A surface built from helices offers a binder few free backbone groups to pair with, so recognition depends largely on fitting side chains to its shape and chemistry. The site on this target, a bacterial ABM domain-containing protein, mixed glycines and hydrophobic residues with acidic and amide groups. The binder was a helical miniprotein of 65 residues. All structures and binding outcomes described here were computed, not measured.

Target sequence: MKDQEITVVYKWTAKAEKGNELKAIYEQVEKQMKENEPGALRVDCFFNESTGVLLVLDLFKDSDALGFHLGTTAAGHFPELLQIAQPGPFLFCGEVPEQLQQAAIGMGLDATFAPKAFGFERSIV

Starting binder, the first running best: SKAEEAKEGVDKAIDYLDKEHGIRPSEEDYKEFLKALEDNKDDDVAMGIAALDMLRKLLEKARAQ

Folding the sequences together gives this model.
Amino acid sequence: MKDQEITVVYKWTAKAEKGNELKAIYEQVEKQMKENEPGALRVDCFFNESTGVLLVLDLFKDSDALGFHLGTTAAGHFPELLQIAQPGPFLFCGEVPEQLQQAAIGMGLDATFAPKAFGFERSIV
Amino acid sequence: SKAEEAKEGVDKAIDYLDKEHGIRPSEEDYKEFLKALEDNKDDDVAMGIAALDMLRKLLEKARAQ
């Protein structure tokens, strides 16, 4: 049942000379998500060397998985990331609980929330 | 446990801000955070909110500095 899944598409833009450090921190973020967050179903990181932009796509099983991520891995790394990069925007796609939306907004994140309207996924079986 | 992992995440943020900027939460705010984790140990969304609230307070202190 995939209608509970939440996709977050977002970026971090490295400050001058900080691209390698941003990538290194996000390698640790990905490792921690892979090891500790079974509800994190997919994490893809894309880096543009010329702009210093790290684009990230996270897929979470549901809002519990998103909440767990925000409260553990994300919270722990956020201060060090803020020192070396500019966050945002963050595009939250799916059904994010109102209280969690308000917590993200309260953090000062450039966040957008939209529930699913329609779409498909192709399966080969 | 999930509550222990949320505590570890916030403690990592606290340790970073203390080391780099000398910023720690007040005893009252940290106790409130720990209570929120205990009260919501079966609710991952609520635990996420509690961790973000604690982090927000820490970052507000850092900016005031």

## Step 1: A13G+A51G

Against the running best, the A13G+A51G variant lost heavily on predicted affinity. Binder A13 had rested on target P79, and binder A51 on target G71. Glycine only grazed the target at position 13 and made no lasting contact at 51. Removing these methyl groups probably cost both packing and helix stability.

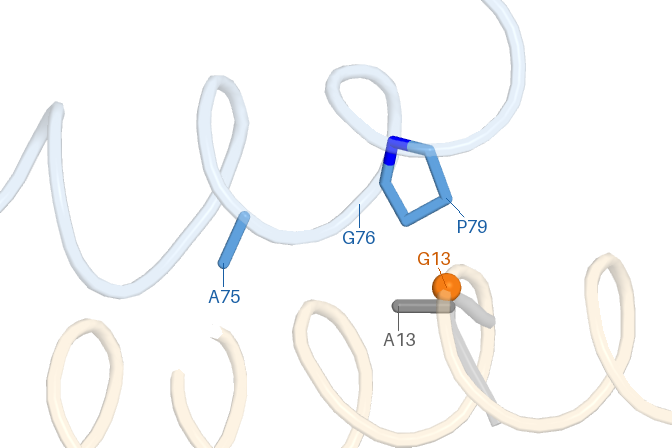
A13G beside target A75, G76 and P79, with the old side chain gray, the new one orange and target residues blue. Dashes in these pictures mark polar contacts in a single prediction; a bond that most other predictions lack is treated as absent in the text.

## Step 2: K12S+V45L

When K12S+V45L was applied, predicted binding went down sharply. Binder K12 had lain against target G76 and H77, whereas serine scarcely reached G76. Leucine at 45 kept target P97 and L100 but lost S63, and binder I49 and L52 also lost packing. Either replacement could have been responsible.

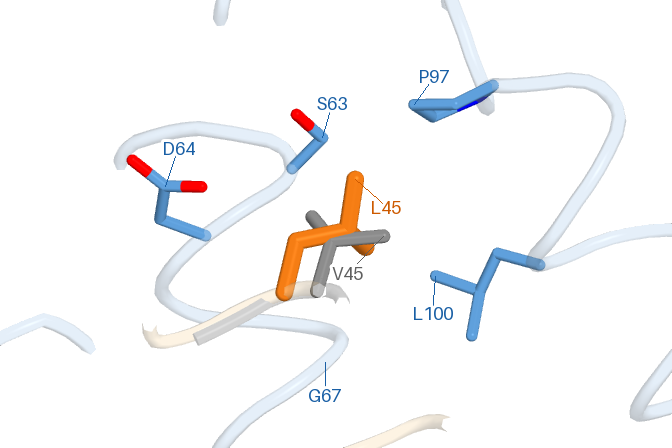
V45L among target S63, D64, G67, P97 and L100.

## Step 3: L17Y+L55F

What happened to modelled binding with L17Y+L55F was a steep fall. Both binder leucines had touched target P79, with L55 also meeting target A75, F78 and M107. The variant could not be placed reliably, so crowding by the aromatic rings remained a conjecture.

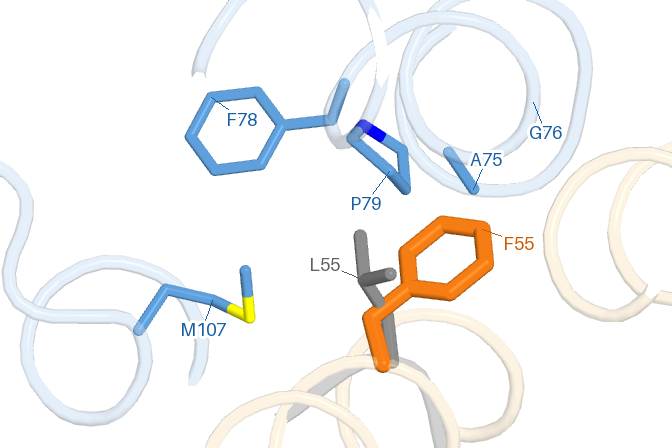
L55F, laid onto the earlier design's pose, near target A75, F78, P79 and M107.

## Step 4: Y16A+L55I

Computationally, the binder carrying Y16A+L55I bound more favorably than the running best and took its place. Binder Y16 had covered target P79, E80 and Q83, while alanine merely brushed P79. Isoleucine at 55 retained only target M107. Binder H21 lost its hydrogen bond to target Q83, and binder E20 settled against that glutamine. These mostly diminished contacts did not explain the gain.

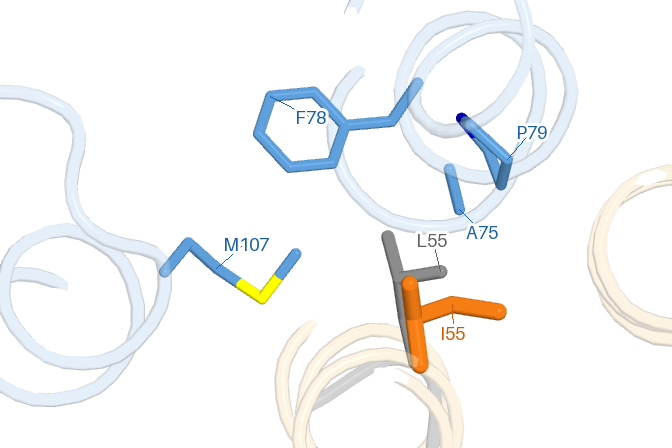
L55I beside target A75, F78, P79 and M107.

## Step 5: A16Y+D44P

With A16Y+D44P, predicted binding improved, and both replacements were carried forward alongside I55. The restored tyrosine covered target P79 and E80, and binder H21 regained its hydrogen bond, although binder K12 lost a salt bridge to target E80.

Proline, like the aspartate before it, lay against target D64 and F68. It removed a negative charge beside an acidic residue and sat at the start of the third helix, where its rigid ring is usually well tolerated. Either feature might have helped, but its contribution could not be separated from the tyrosine's.

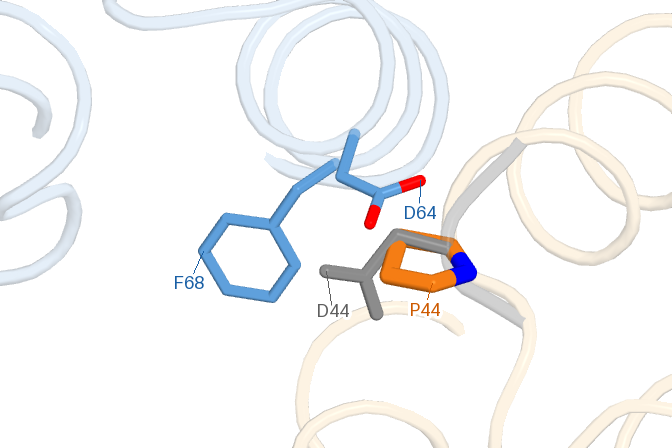
D44P beside target D64 and F68.

## Step 6: K2R+G48L

Against the running best, the K2R+G48L variant lost badly on computed affinity. Binder K2 had contacted target F68, and binder G48 had skimmed target G67 and G71. No dependable pose emerged. Facing glycines let helices approach closely, so leucine may have found no room.

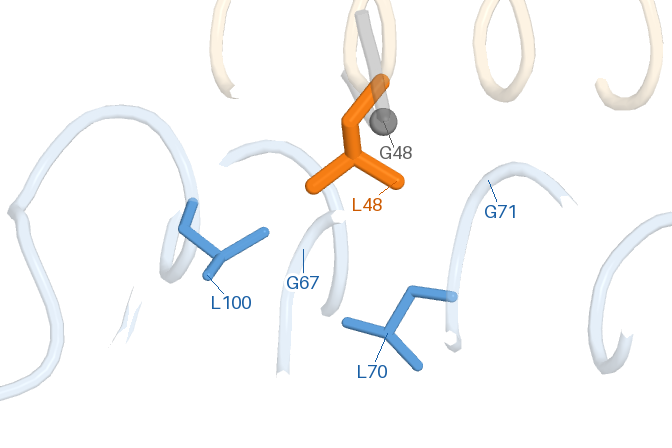
G48L opposite target G67, L70, G71 and L100.

## Step 7: A51P+L52Y

When A51P+L52Y was applied, expected binding dropped steeply. Binder A51 had faced target G71, while binder L52 had nestled among target L70, A103 and M107. The new arrangement was uncertain. Proline in mid-helix disrupts backbone hydrogen bonding, and tyrosine may have been too large for the leucine's space.

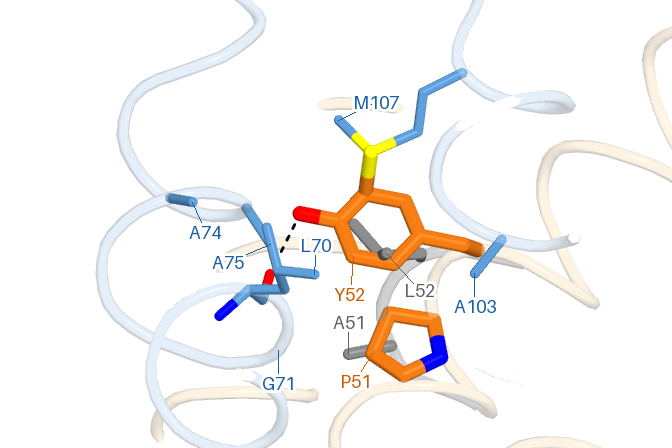
A51P+L52Y near target L70, G71, A75, A103 and M107.

## Step 8: K2L+A51F

The effect of K2L+A51F on predicted binding was a large decline. Leucine preserved the lysine's contact with target F68. Phenylalanine reached beyond target G71 to A75, but despite new contacts elsewhere, binder L52 parted from target L70. The ring may have propped the helices apart.

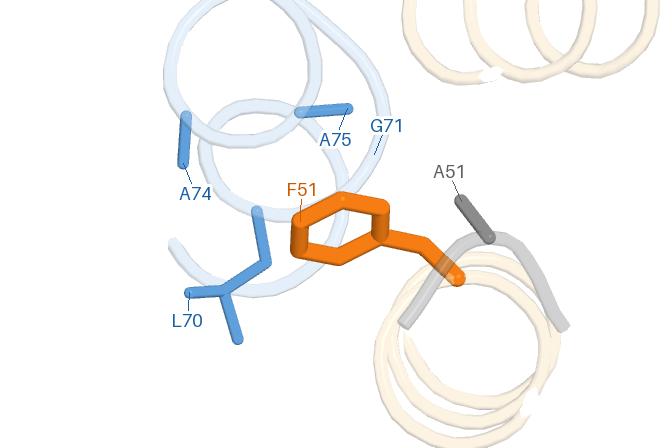
A51F against target L70, G71, A74 and A75.

## Step 9: E5M+H21L

Computationally, the binder carrying E5M+H21L bound comparably to the running best, which was retained. Methionine kept the glutamate's contact with target F68 and added target N36. Leucine could not form the histidine's hydrogen bond to target Q83. A gain may have offset a loss, or neither mattered much.

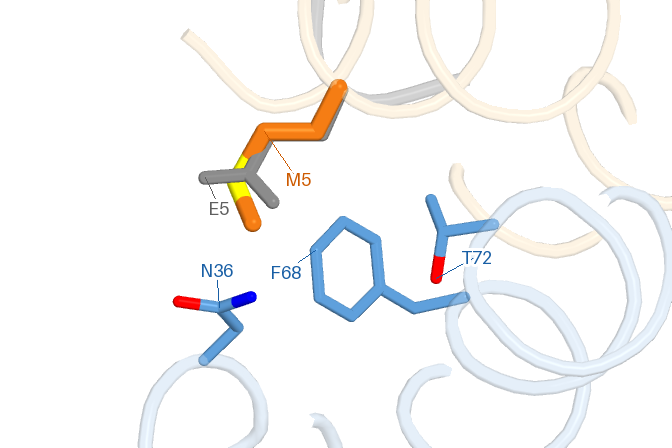
E5M near target N36, F68 and T72.

## Step 10: Y16R+L52N

With Y16R+L52N, modelled binding weakened greatly. Arginine formed a salt bridge with target E80 but gave up the tyrosine's contact with target P79. Asparagine stayed beside target L70 and M107 and lost A103, while binder I55 left target M107. Placing an amide among hydrophobic groups probably carried a desolvation cost.

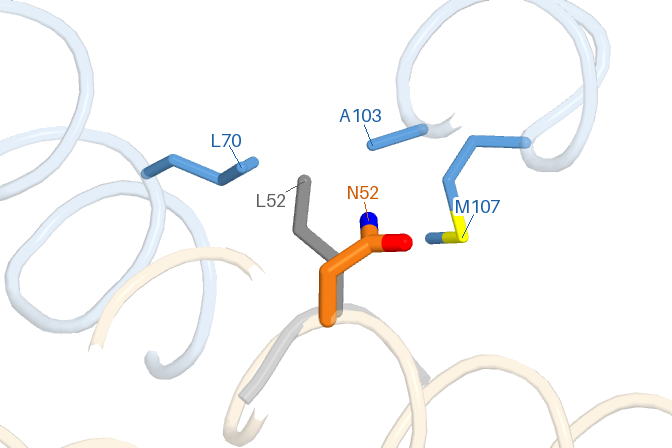
L52N among target L70, A103 and M107.

## Step 11: G9P+V45A

Against the running best, the G9P+V45A variant lost by a wide margin on predicted affinity. Proline pressed on target T72, which glycine had only grazed, while binder K2 and K12 lost their packing, suggesting a distorted first helix. Alanine at 45 appeared too short to reproduce valine's fit against target S63, P97 and L100.

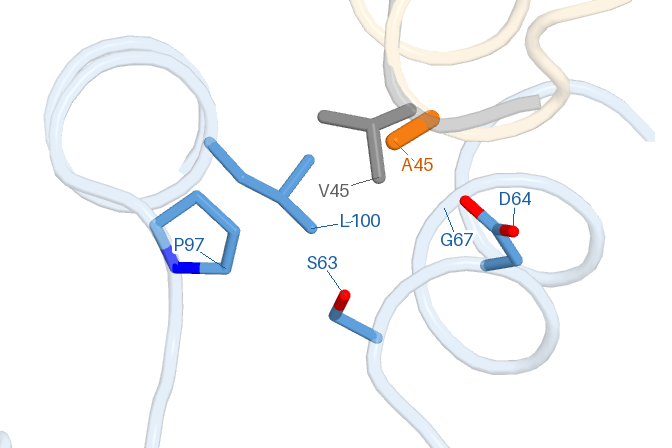
V45A among target S63, D64, G67, P97 and L100.

## Step 12: E5Y+G48N

When E5Y+G48N was applied, computed binding went far down. Tyrosine added target N36 and T72 to the existing F68 contact, and asparagine bore directly on target G67 and G71. However, binder P44 lost target F68, and binder V45 lost target S63 and P97. As in step 6, a side chain at 48 may have obstructed close approach.

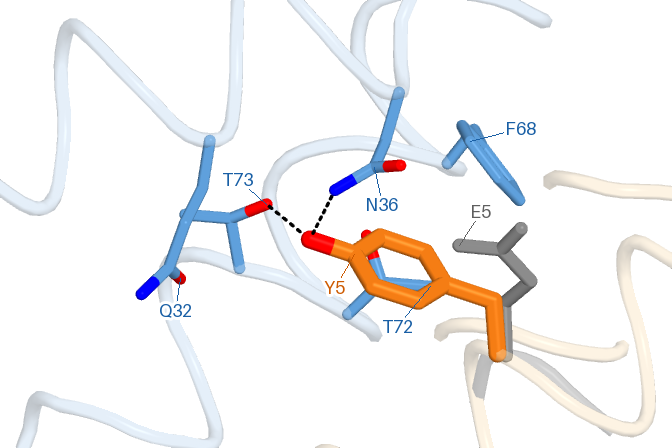
E5Y near target Q32, N36, F68, T72 and T73.

## Step 13: K12R+V45I

What happened to predicted binding with K12R+V45I was that it stayed put, and neither replacement was kept. Arginine held target H77 but not G76. Isoleucine retained target S63 and L100 and traded P97 for Q99. Preserving a long cation at 12 and a β-branched hydrophobe at 45 plausibly explained the contrast with step 2.

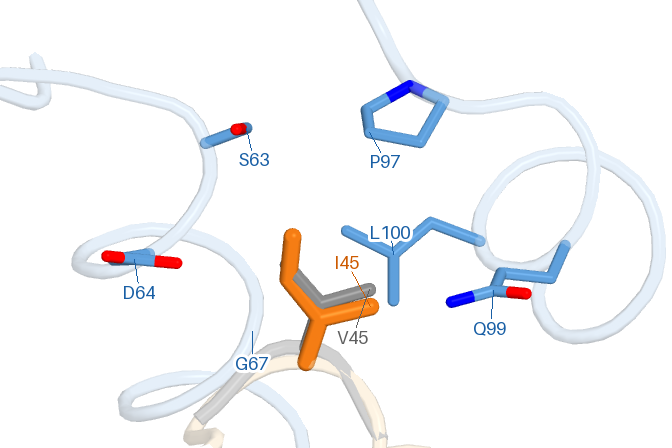
V45I among target S63, P97, Q99 and L100.

## Step 14: Y16I+P44H

Computationally, the binder carrying Y16I+P44H bound much less favorably than the running best. Isoleucine still touched target P79 and E80. Histidine kept target D64 and F68 and added hydrogen bonding to D64, while binder K12 gained a salt bridge to target E80. The contacts did not account for the loss.

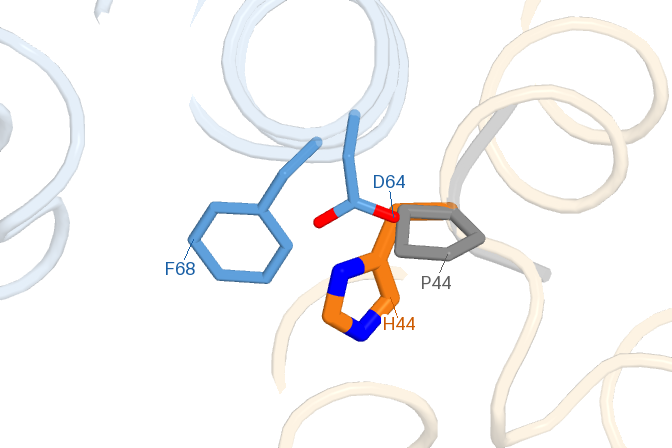
P44H beside target D64 and F68.

## Step 15: A13P+I55R

With A13P+I55R, predicted binding weakened severely. The binder shifted, so that position 13 met target T72 instead of P79, and position 55 exchanged target A75 for F78 while keeping M107. Binder K12 lost target G76 and H77, and binder Y16 lost target P79. A proline within the helix and a charge on a hydrophobic patch were both plausible causes.

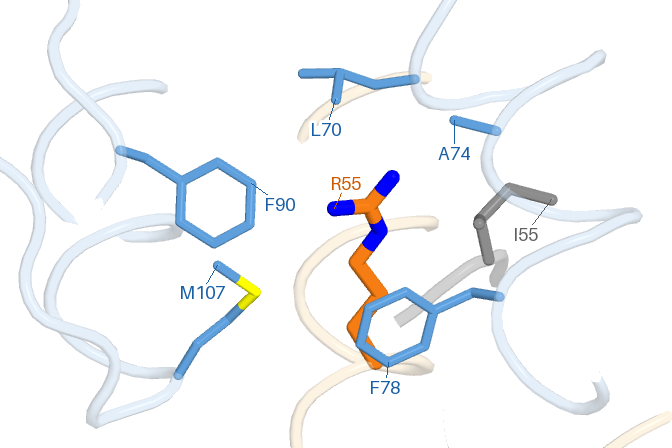
I55R near target L70, A74, F78, F90 and M107, with the old binder laid onto the new pose.

## Step 16: E5M+A6V

Against the running best, the E5M+A6V variant won on predicted affinity and was carried forward. Methionine again spanned target N36 and F68. Binder A6 had hardly reached target G71 and T72, whereas valine fitted against both and against F68. Binder I49 also gained target A103.

Fuller nonpolar cover of the target's F68 ring probably helped. The tie in step 9 pointed toward a role for valine, although H21L could have masked a benefit from methionine there.

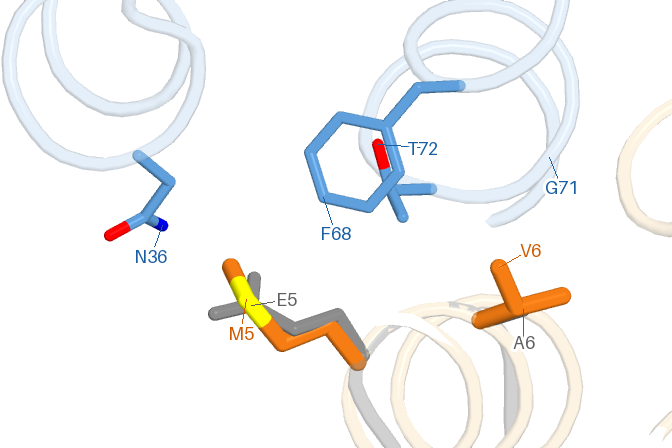
E5M+A6V beside target N36, F68, G71 and T72.

## Step 17: A13M+I49Y

When A13M+I49Y was applied, modelled binding fell sharply. Binder A13 had sat against target P79, and binder I49 against target Q99, L100 and A103. Both larger side chains may have overfilled their spaces, but there was no trustworthy pose to confirm this.

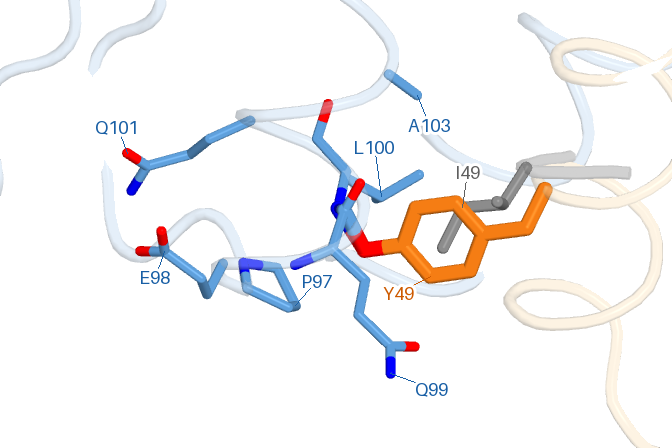
I49Y near target P97, Q99, L100 and A103.

## Step 18: H21F+I55L

The result of H21F+I55L was that predicted binding stayed about level, and the running best stood. Phenylalanine replaced the hydrogen bond to target Q83 with packing. Leucine added target F78 and P79 to the isoleucine's A75 and M107. As in step 4, broader contact at 55 brought no evident advantage.

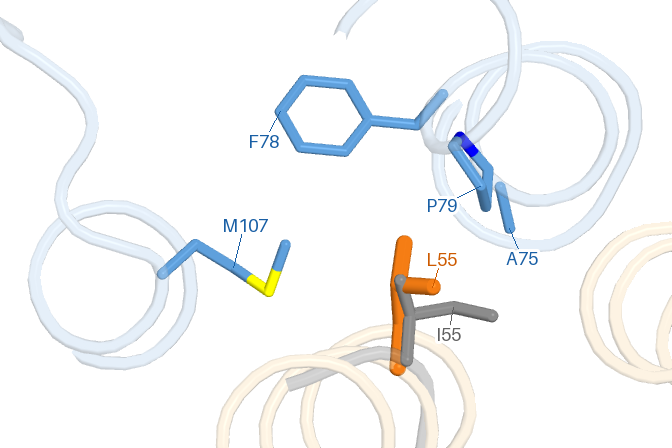
I55L beside target A75, F78, P79 and M107.

## What the target favored

The best design overall came from step 16. It differed from the start by E5M+A6V+D44P+L55I and was predicted to bind far better.

Final binder: SKAEMVKEGVDKAIDYLDKEHGIRPSEEDYKEFLKALEDNKDDPVAMGIAALDMIRKLLEKARAQ

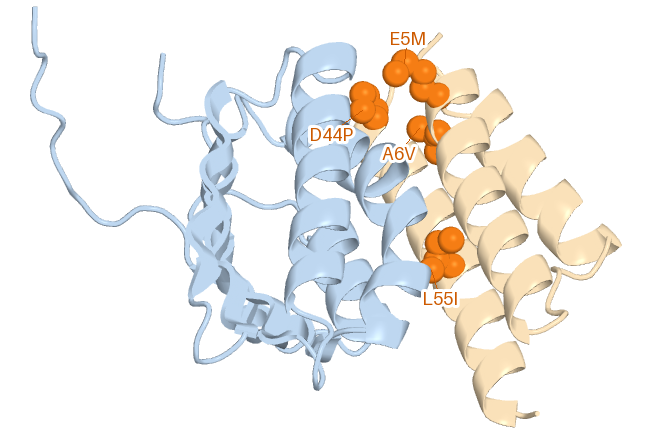
The final complex, with the target pale blue, the binder pale orange and side chains that differ from the start as orange spheres.

The predictions favored a close, largely nonpolar fit by the binder's first and third helices. In the first, M5 and V6 joined K2 around target F68, and lysine or arginine at 12 lay against target H77. Binder A13, Y16 and L17 gathered around target P79. The hydrogen bond from binder H21 to target Q83 appeared dispensable.

In the third helix, the predictions favored proline at 44 beside target D64, valine or isoleucine at 45, and isoleucine at 49, the latter positions meeting target L100. Binder G48 and A51 stayed small opposite the target's glycines. Leucine at 52 and isoleucine or leucine at 55 covered target M107, with binder L59 on target F78 and L82.

Because replacements came in pairs, individual preferences remained inferences. The predictions disfavored variants with added bulk at binder positions 13, 48, 49 or 51, with packing trimmed away at 12, 13, 45 or 51, with polar or aromatic side chains at 52 or 55, or with proline inside a helix. New hydrogen bonds and salt bridges did not by themselves ensure better predicted binding.